Exploring a minibinder against a DUF6453 family protein

The surface covered by this binder is a patchwork of strands and loops, with aromatic and aliphatic side chains lying among positive charges and exposed backbone groups. It belongs to a DUF6453 family protein from Enterobacteriaceae, and the sequence used here may be one domain of that protein.

Target sequence: MQHRRGYCIYKARVTVGTSGWVTPTIAGFDRSKYLICCKWNSPYTLDYDGNRLLFLNDGSSTEDQPMSGTVDVVIFAGGVSPVAANPGFNIYNAARQCTFSTARRPFVYLGVNFVPSTTAQTVPGGGYVPVGRFGLRVPSFGGGRIYHYHYGLVMQNGTLRVGRGVYVGWADRQLANAGVTPISLPVIPDMYV

The binder is an 88-residue minibinder with three helices, all of which touch the target.

Starting design: MSSEKRIEMLRNLLQGVPPEDFPKKAKELIPKIDAQIAKLEAAEKEAKKQAKEYDPDQKAQRKLAKSYAQEARIMIDLLKDQREALAS

Predicted complex (target, then binder):
């Protein structure tokens, strides 16, 4: 039986502009199976919609207010190696950013966790966190329309909380199970290359 | 696996830990990894259950639950890989 190993397949500091940052296509890896881990410092919500990272103003507006910011990104993937390569080759873009590495950069967990919450909590070690969708935010605006948003993450000054993410839509009634998804997530230490 | 390759592997897994502390740190970490795997397995199971229980017109909620279950499984598999390396 051939073992599949999870590797860091991408590490870079990227700019997430107001149109977002589309996760890279990396030969031999399925974008739908990336684990996207990020470290940043911003008052804005970082949301991942399954295709791109987006920054949004964390506010009460019904319309999305796209923002821009810098994010340190680490992507892990398991699965089949696309080429039986010698342990390391790195692919760099024109800006000299490493966009792919098959080097021995495994997923590392050192016992530090984060549970998504609207209450800000300290994240020891200044590590990376998995980004994703942590539930549906349904703010009260009054009236008959019920607006639904994803929960993304706000990381600012060493603390982490959920924040207002991408607008999903409105309905005459609440979609089931609105709220923050209560899961413990690993915090990934800063991994130097 | 040779001792040299195992030390190199542990340097990558236990970044910032002096090599003389690798056995102690590995022993401390395995139960934490096991606890985190258990939490993620429970979350994966609940997300799969929720995905089956949403009404047909709750496509966004169902997709979110399925996506969450997939992310949990990815993290579980990565943690199991780390655990195996630490225990070997």

Each variant makes one mutation in the current lead, the best design so far, and is compared with it. Every structure and binding outcome described here is computed rather than measured.

1. Q: Gln58, in a binder loop, only grazes target Leu175 and Ala176. What does Gln58→Met do? A: Computed binding holds steady, and the starting design remains the current lead. Methionine rests against target Arg173 and Leu175, while nearby binder residues gain some contacts and lose others. These exchanges may cancel out.

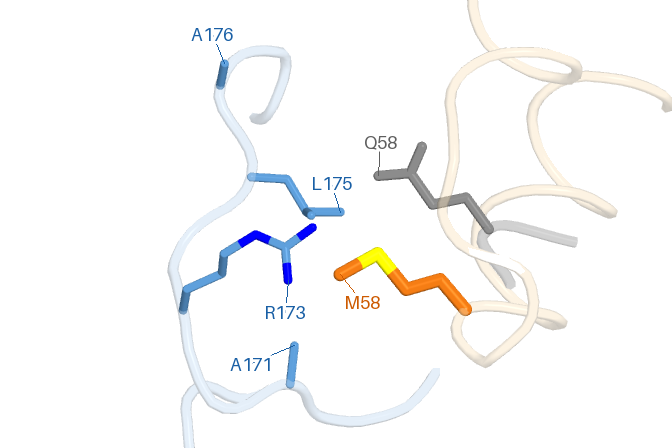
Gln58→Met near target Arg173, Leu175 and Ala176, with the old side chain gray, the new one orange and target residues blue. Each close-up shows one of several predicted models, with close polar atoms joined by dashes; only those that persist from model to model count as bonds in the text.

2. Q: Asn12, in the binder's first helix, lies against target Pro106. How does Asn12→Glu fare? A: Computed binding goes up, making this variant the current lead. Glutamate keeps that contact, adds packing on target Phe100 and forms a salt bridge with target Arg105. Pairing opposite charges, which neutral asparagine cannot do, is the likely benefit, though the third helix also gains contacts.

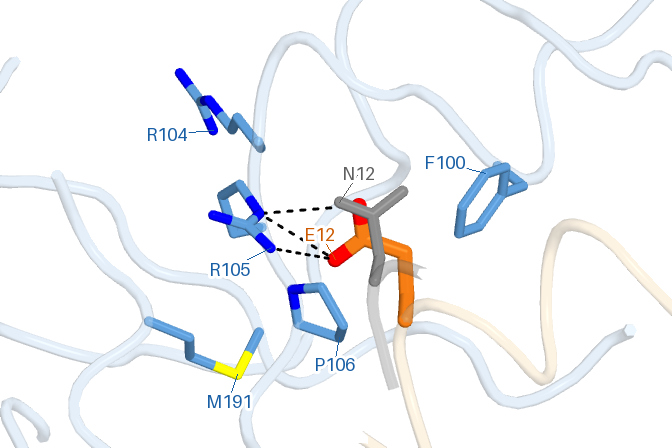
Asn12→Glu with target Phe100, Arg105 and Pro106.

3. Q: Gln50, in the binder's second helix, touches target Val180. What follows from Gln50→Met? A: There is little change in computed binding, so glutamine stays. Methionine finds no lasting partner on the target, which suggests that the original contact contributes little.

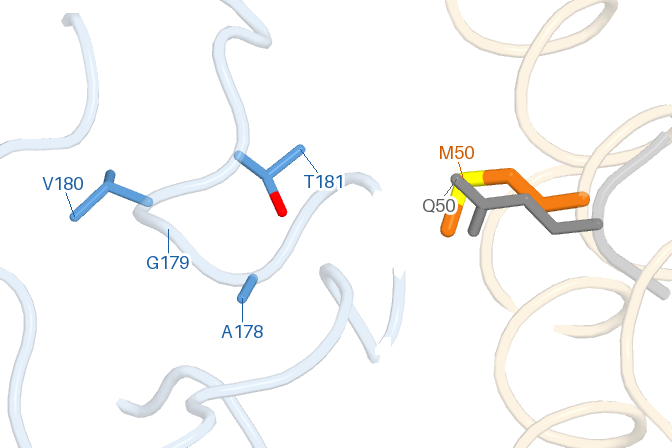
Gln50→Met with target Gly179, Val180 and Thr181.

4. Q: Lys5, early in the binder's first helix, leans on target Ile91. What happens with Lys5→Val? A: Computed binding stays level, and the mutation is set aside. Valine meets the same isoleucine. A small branched hydrocarbon apparently serves about as well here as the long carbon stem of lysine.

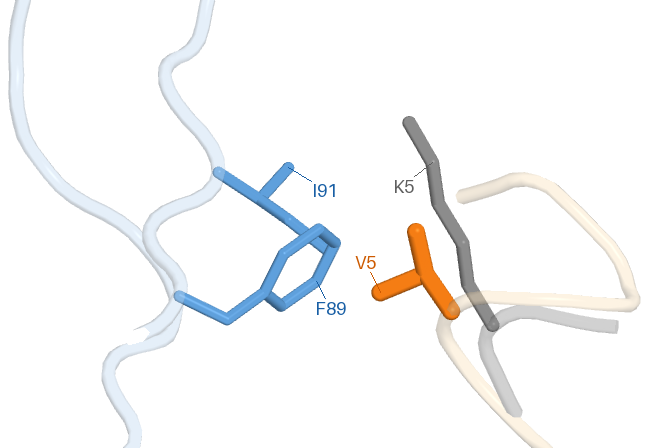
Lys5→Val beside target Phe89 and Ile91.

5. Q: Ile74, in the binder's third helix, sits against target Lys33 and Leu35. What is the effect of Ile74→Tyr? A: Computed binding goes down, so isoleucine stays. Tyrosine keeps both partners and adds a hydrogen bond to the backbone of target Gly78. However, binder Asp81 loses its hydrogen bond to target Gly6, and binder Met9 and Gln82 each lose a packing contact. The bulky ring may shift how the binder sits, costing more than the new bond provides.

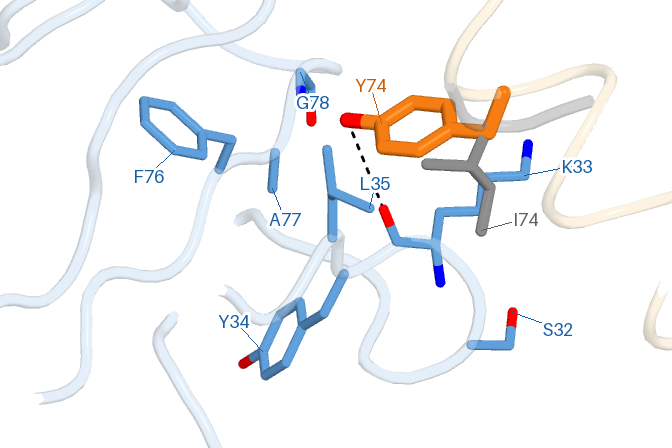
Ile74→Tyr among target Lys33, Leu35 and Gly78.

6. Q: Gln36, in the binder's second helix, touches target Tyr109 and hydrogen-bonds to both the backbone and side chain of target Ser184. How does Gln36→Val compare? A: This sends computed binding down, and the current lead stands. Valine still meets the tyrosine, but its short, nonpolar side chain cannot make either hydrogen bond. That is the likeliest cost, although two bonds from the third helix to target Arg133 also disappear.

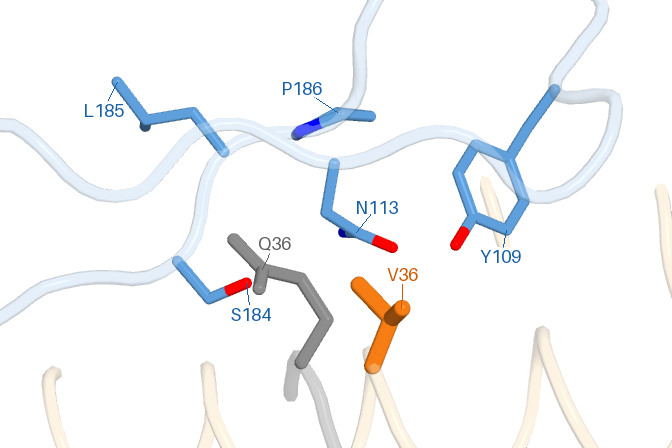
Gln36→Val with target Tyr109 and Ser184.

7. Q: Glu84, late in the binder's third helix, has no consistent contact with the target. Does Glu84→Ala matter? A: Computed binding is essentially unchanged, and the variant is not kept. Alanine makes no stable contact either, as expected for a position outside the interface.

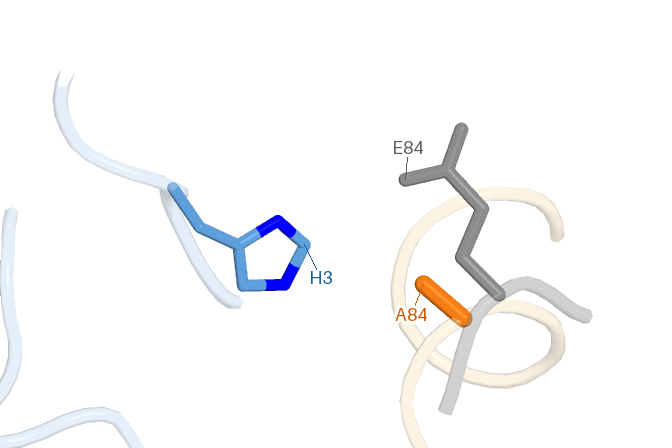
Glu84→Ala with target His3.

8. Q: Lys39, in the binder's second helix, just brushes target Ser184. What comes of Lys39→Ser? A: The two designs are about even in computed binding, so lysine remains. Serine has no regular target partner, while binder Gln58 gains a contact with target Leu175. So light a touch probably leaves little to lose.

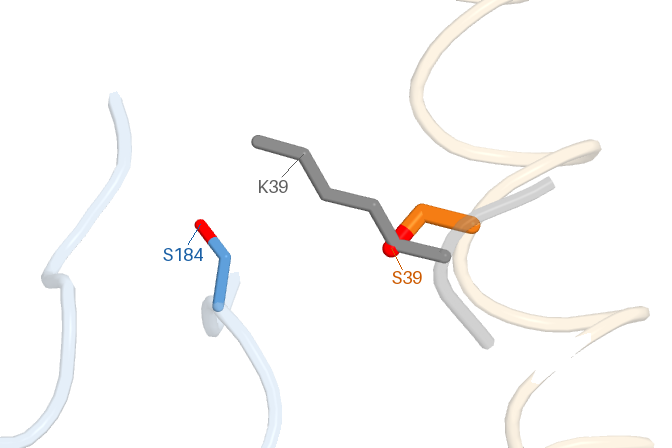
Lys39→Ser near target Ser184.

9. Q: Met75, in the binder's third helix, nestles among target Leu35, Pro130, Leu185 and Pro186. Where does Met75→Val take the design? A: Computed binding hardly moves, and methionine is retained. Of those target residues, valine reaches only Leu35 and Pro186. Contacts also shift elsewhere, including a new salt bridge between binder Asp57 and target Arg173, which might offset the lost packing.

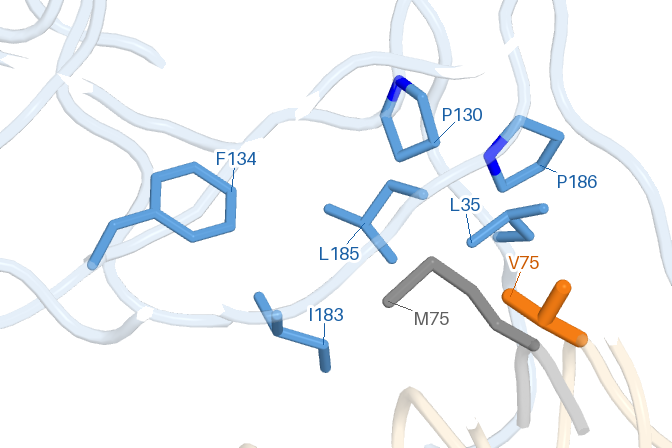
Met75→Val among target Leu35, Pro130, Leu185 and Pro186.

10. Q: Tyr68, in the binder's third helix, lies across target Phe134, Gly135, Val180 and Ile183 and hydrogen-bonds to the backbone of target Thr181. What does Tyr68→Gln bring? A: Up goes computed binding, and Gln68 joins Glu12 in the current lead. Glutamine gives up the ring's packing and hydrogen-bonds to target Thr181 and the backbone of target Arg133. Binder Ser67 and Glu71 lose their bonds to that arginine, while binder Lys39, Tyr54 and Glu71 gain packing. A slim, flexible amide may suit these polar groups better and let its neighbors settle.

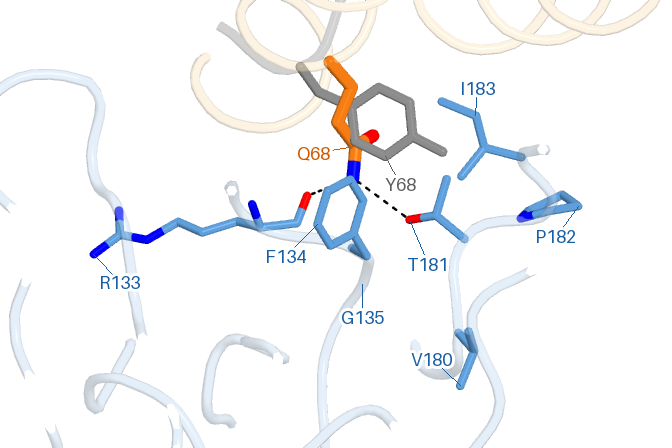
Tyr68→Gln with target Arg133, Phe134, Thr181 and Ile183.

11. Q: Gln70, in the binder's third helix, hydrogen-bonds to the backbone of target Ser32. What about Gln70→Lys? A: Computed binding is much the same, leaving the current lead in place. Lysine also bonds to that backbone and rests against the serine. Both side chains can donate a hydrogen bond, which may make them interchangeable here.

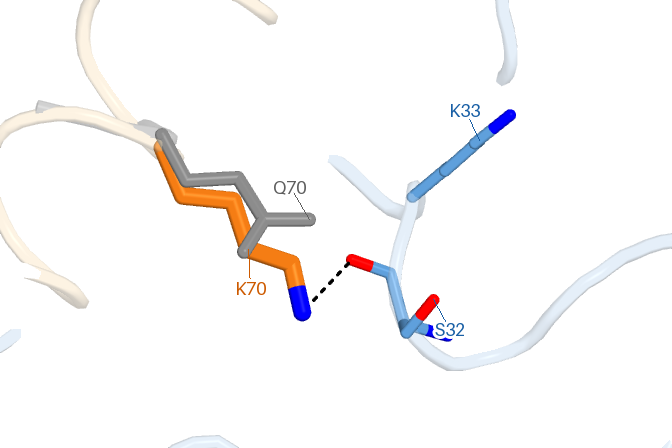
Gln70→Lys beside target Ser32 and Lys33.

12. Q: Glu8, in the binder's first helix, contacts target Phe89. How does the design respond to Glu8→Pro? A: No clear shift appears in computed binding, so glutamate stays. Proline touches target Phe89, Ile91 and Phe100. Its ring suits such nonpolar neighbors, but proline tends to strain helices, and the two effects could balance.

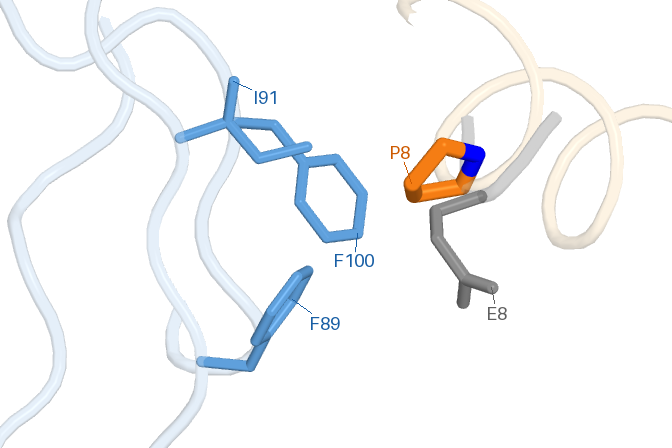
Glu8→Pro with target Phe89, Ile91 and Phe100.

13. Q: Binder Lys5 still rests on target Ile91 from the first helix. What is the result of Lys5→Glu? A: The mutation moves computed binding up and is carried into the current lead. Glutamate keeps the isoleucine contact and both touches and hydrogen-bonds to target Thr99. Binder Glu4 and Glu8 gain packing nearby. Since valine made no difference here, removing the positive charge seems insufficient. The new hydrogen bond and closer seating of the helix are likelier explanations.

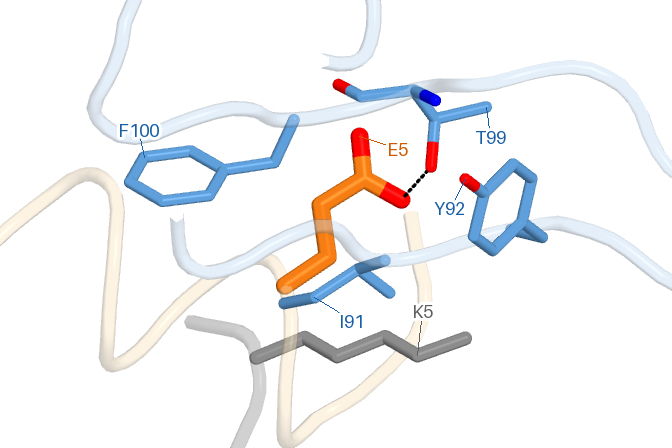
Lys5→Glu with target Ile91, Thr99 and Phe100.

14. Q: Ser2, in the binder's opening loop, has no settled contact with the target. What does Ser2→Tyr change? A: Computed binding stays where it was, and the mutation is dropped. The larger side chain also finds no lasting partner. Binder Met9 loses its contact with target Tyr7, apparently at little cost.

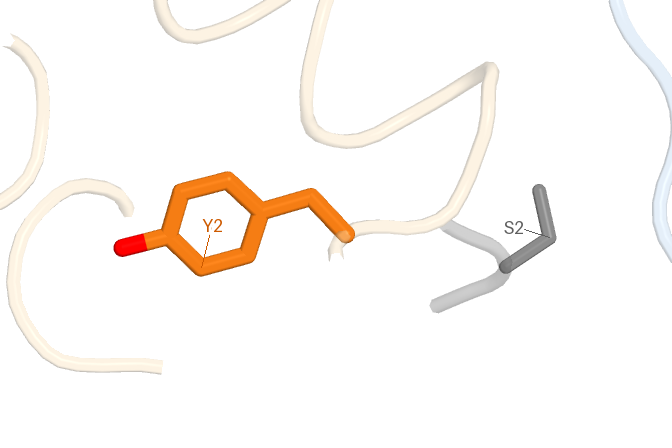
Ser2→Tyr with the old binder laid onto the new pose and no target residue close enough to draw.

15. Q: Glu71, in the binder's third helix, presses against target Leu35. How does Glu71→Gln perform? A: It roughly matches the current lead in computed binding and is not adopted. Glutamine exchanges that packing for a hydrogen bond to the backbone of target Val131, and binder Met9 again parts from target Tyr7. The trade appears to be even.

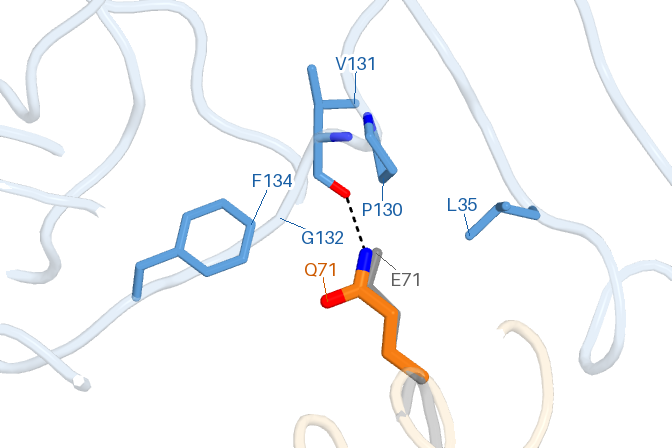
Glu71→Gln near target Leu35, Pro130 and Val131.

16. Q: Met1, at the very start of the binder, makes only glancing contact with target Arg5. What happens with Met1→Trp? A: Computed binding remains flat, so methionine stays. Tryptophan lies against target His3 and Arg5. Chain ends are often mobile, which may be why packing between them adds little.

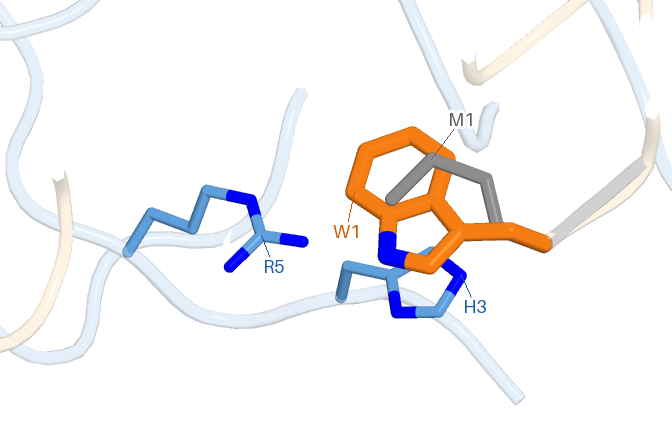
Met1→Trp beside target His3 and Arg5.

17. Q: Binder Glu8 now touches target Phe89, Ile91 and Phe100 from the first helix. What does reversing its charge with Glu8→Arg do? A: The variant leaves computed binding about the same and is passed over. Arginine keeps both phenylalanines but loses the isoleucine, and binder Glu4 switches from target Ile91 to Phe89. Together with the proline variant, this suggests that charge matters little at this position.

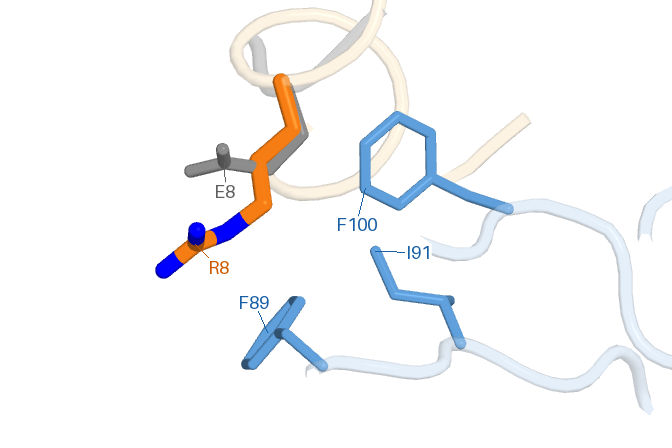
Glu8→Arg with target Phe89, Ile91 and Phe100.

18. Q: Glu4, in the binder's first helix, lies against target Ile91. How does Glu4→Tyr turn out? A: Computed binding goes down, and the current lead keeps glutamate. Tyrosine settles on target Phe89 instead. Binder Glu5, Glu8 and Met9 lose their packing on target Thr99, Ile91 and Tyr7, respectively. The ring may pull the helix out of position. Other variants tolerate the latter two losses, so the threonine contact is the stronger suspect.

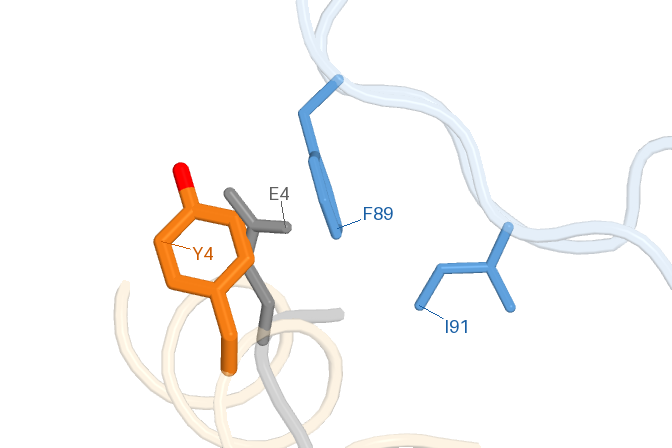
Glu4→Tyr beside target Phe89 and Ile91.

The best design overall is variant 13, which carries Lys5→Glu + Asn12→Glu + Tyr68→Gln. Its computed binding is far above that of the starting design, and its interface is predicted with confidence.

Final design: MSSEERIEMLRELLQGVPPEDFPKKAKELIPKIDAQIAKLEAAEKEAKKQAKEYDPDQKAQRKLAKSQAQEARIMIDLLKDQREALAS

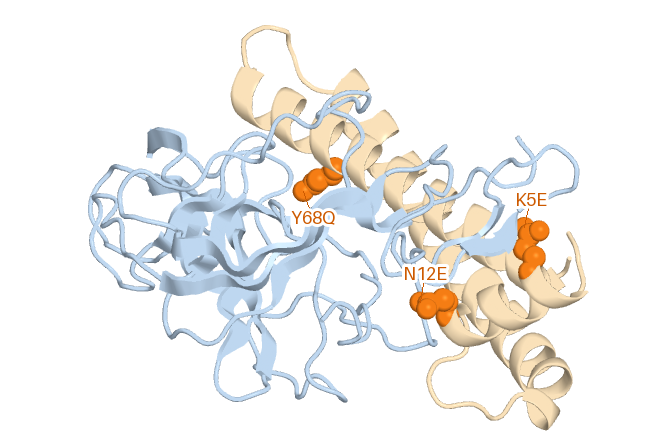
The whole final complex, with the target pale blue, the binder pale orange and the side chains that differ from the start shown as orange spheres.

So what does this target want from a binder? The predictions favor well-placed polar side chains around a nonpolar footprint. On the binder's first helix, that means Glu5 hydrogen-bonding to target Thr99 and Glu12 pairing with target Arg105. On the other helices it means glutamines that can reach target backbone and hydroxyl groups: binder Gln36 for target Ser184, and binder Gln68 for target Arg133 and Thr181.

Much of the modelled nonpolar packing comes from binder Ile74, Met75, Leu78 and Leu79, which cover the surface around target Leu35, Phe76, Phe107 and Pro186. Binder Leu29, Ile33 and Leu40 add contacts with target Leu110, Tyr109 and Ile183. Of these binder positions, only 74 and 75 are varied here. The first favors isoleucine over tyrosine, while the second accepts methionine or valine.

The predictions argue against tyrosine at binder positions 4, 68 and 74, where smaller side chains do better, and against removing the hydrogen-bonding group at position 36. Extra packing at binder positions 1, 8 and 58 brings no clear computed gain. The favored side chain is one that meets a specific partner on the target while leaving the rest of the binder well seated.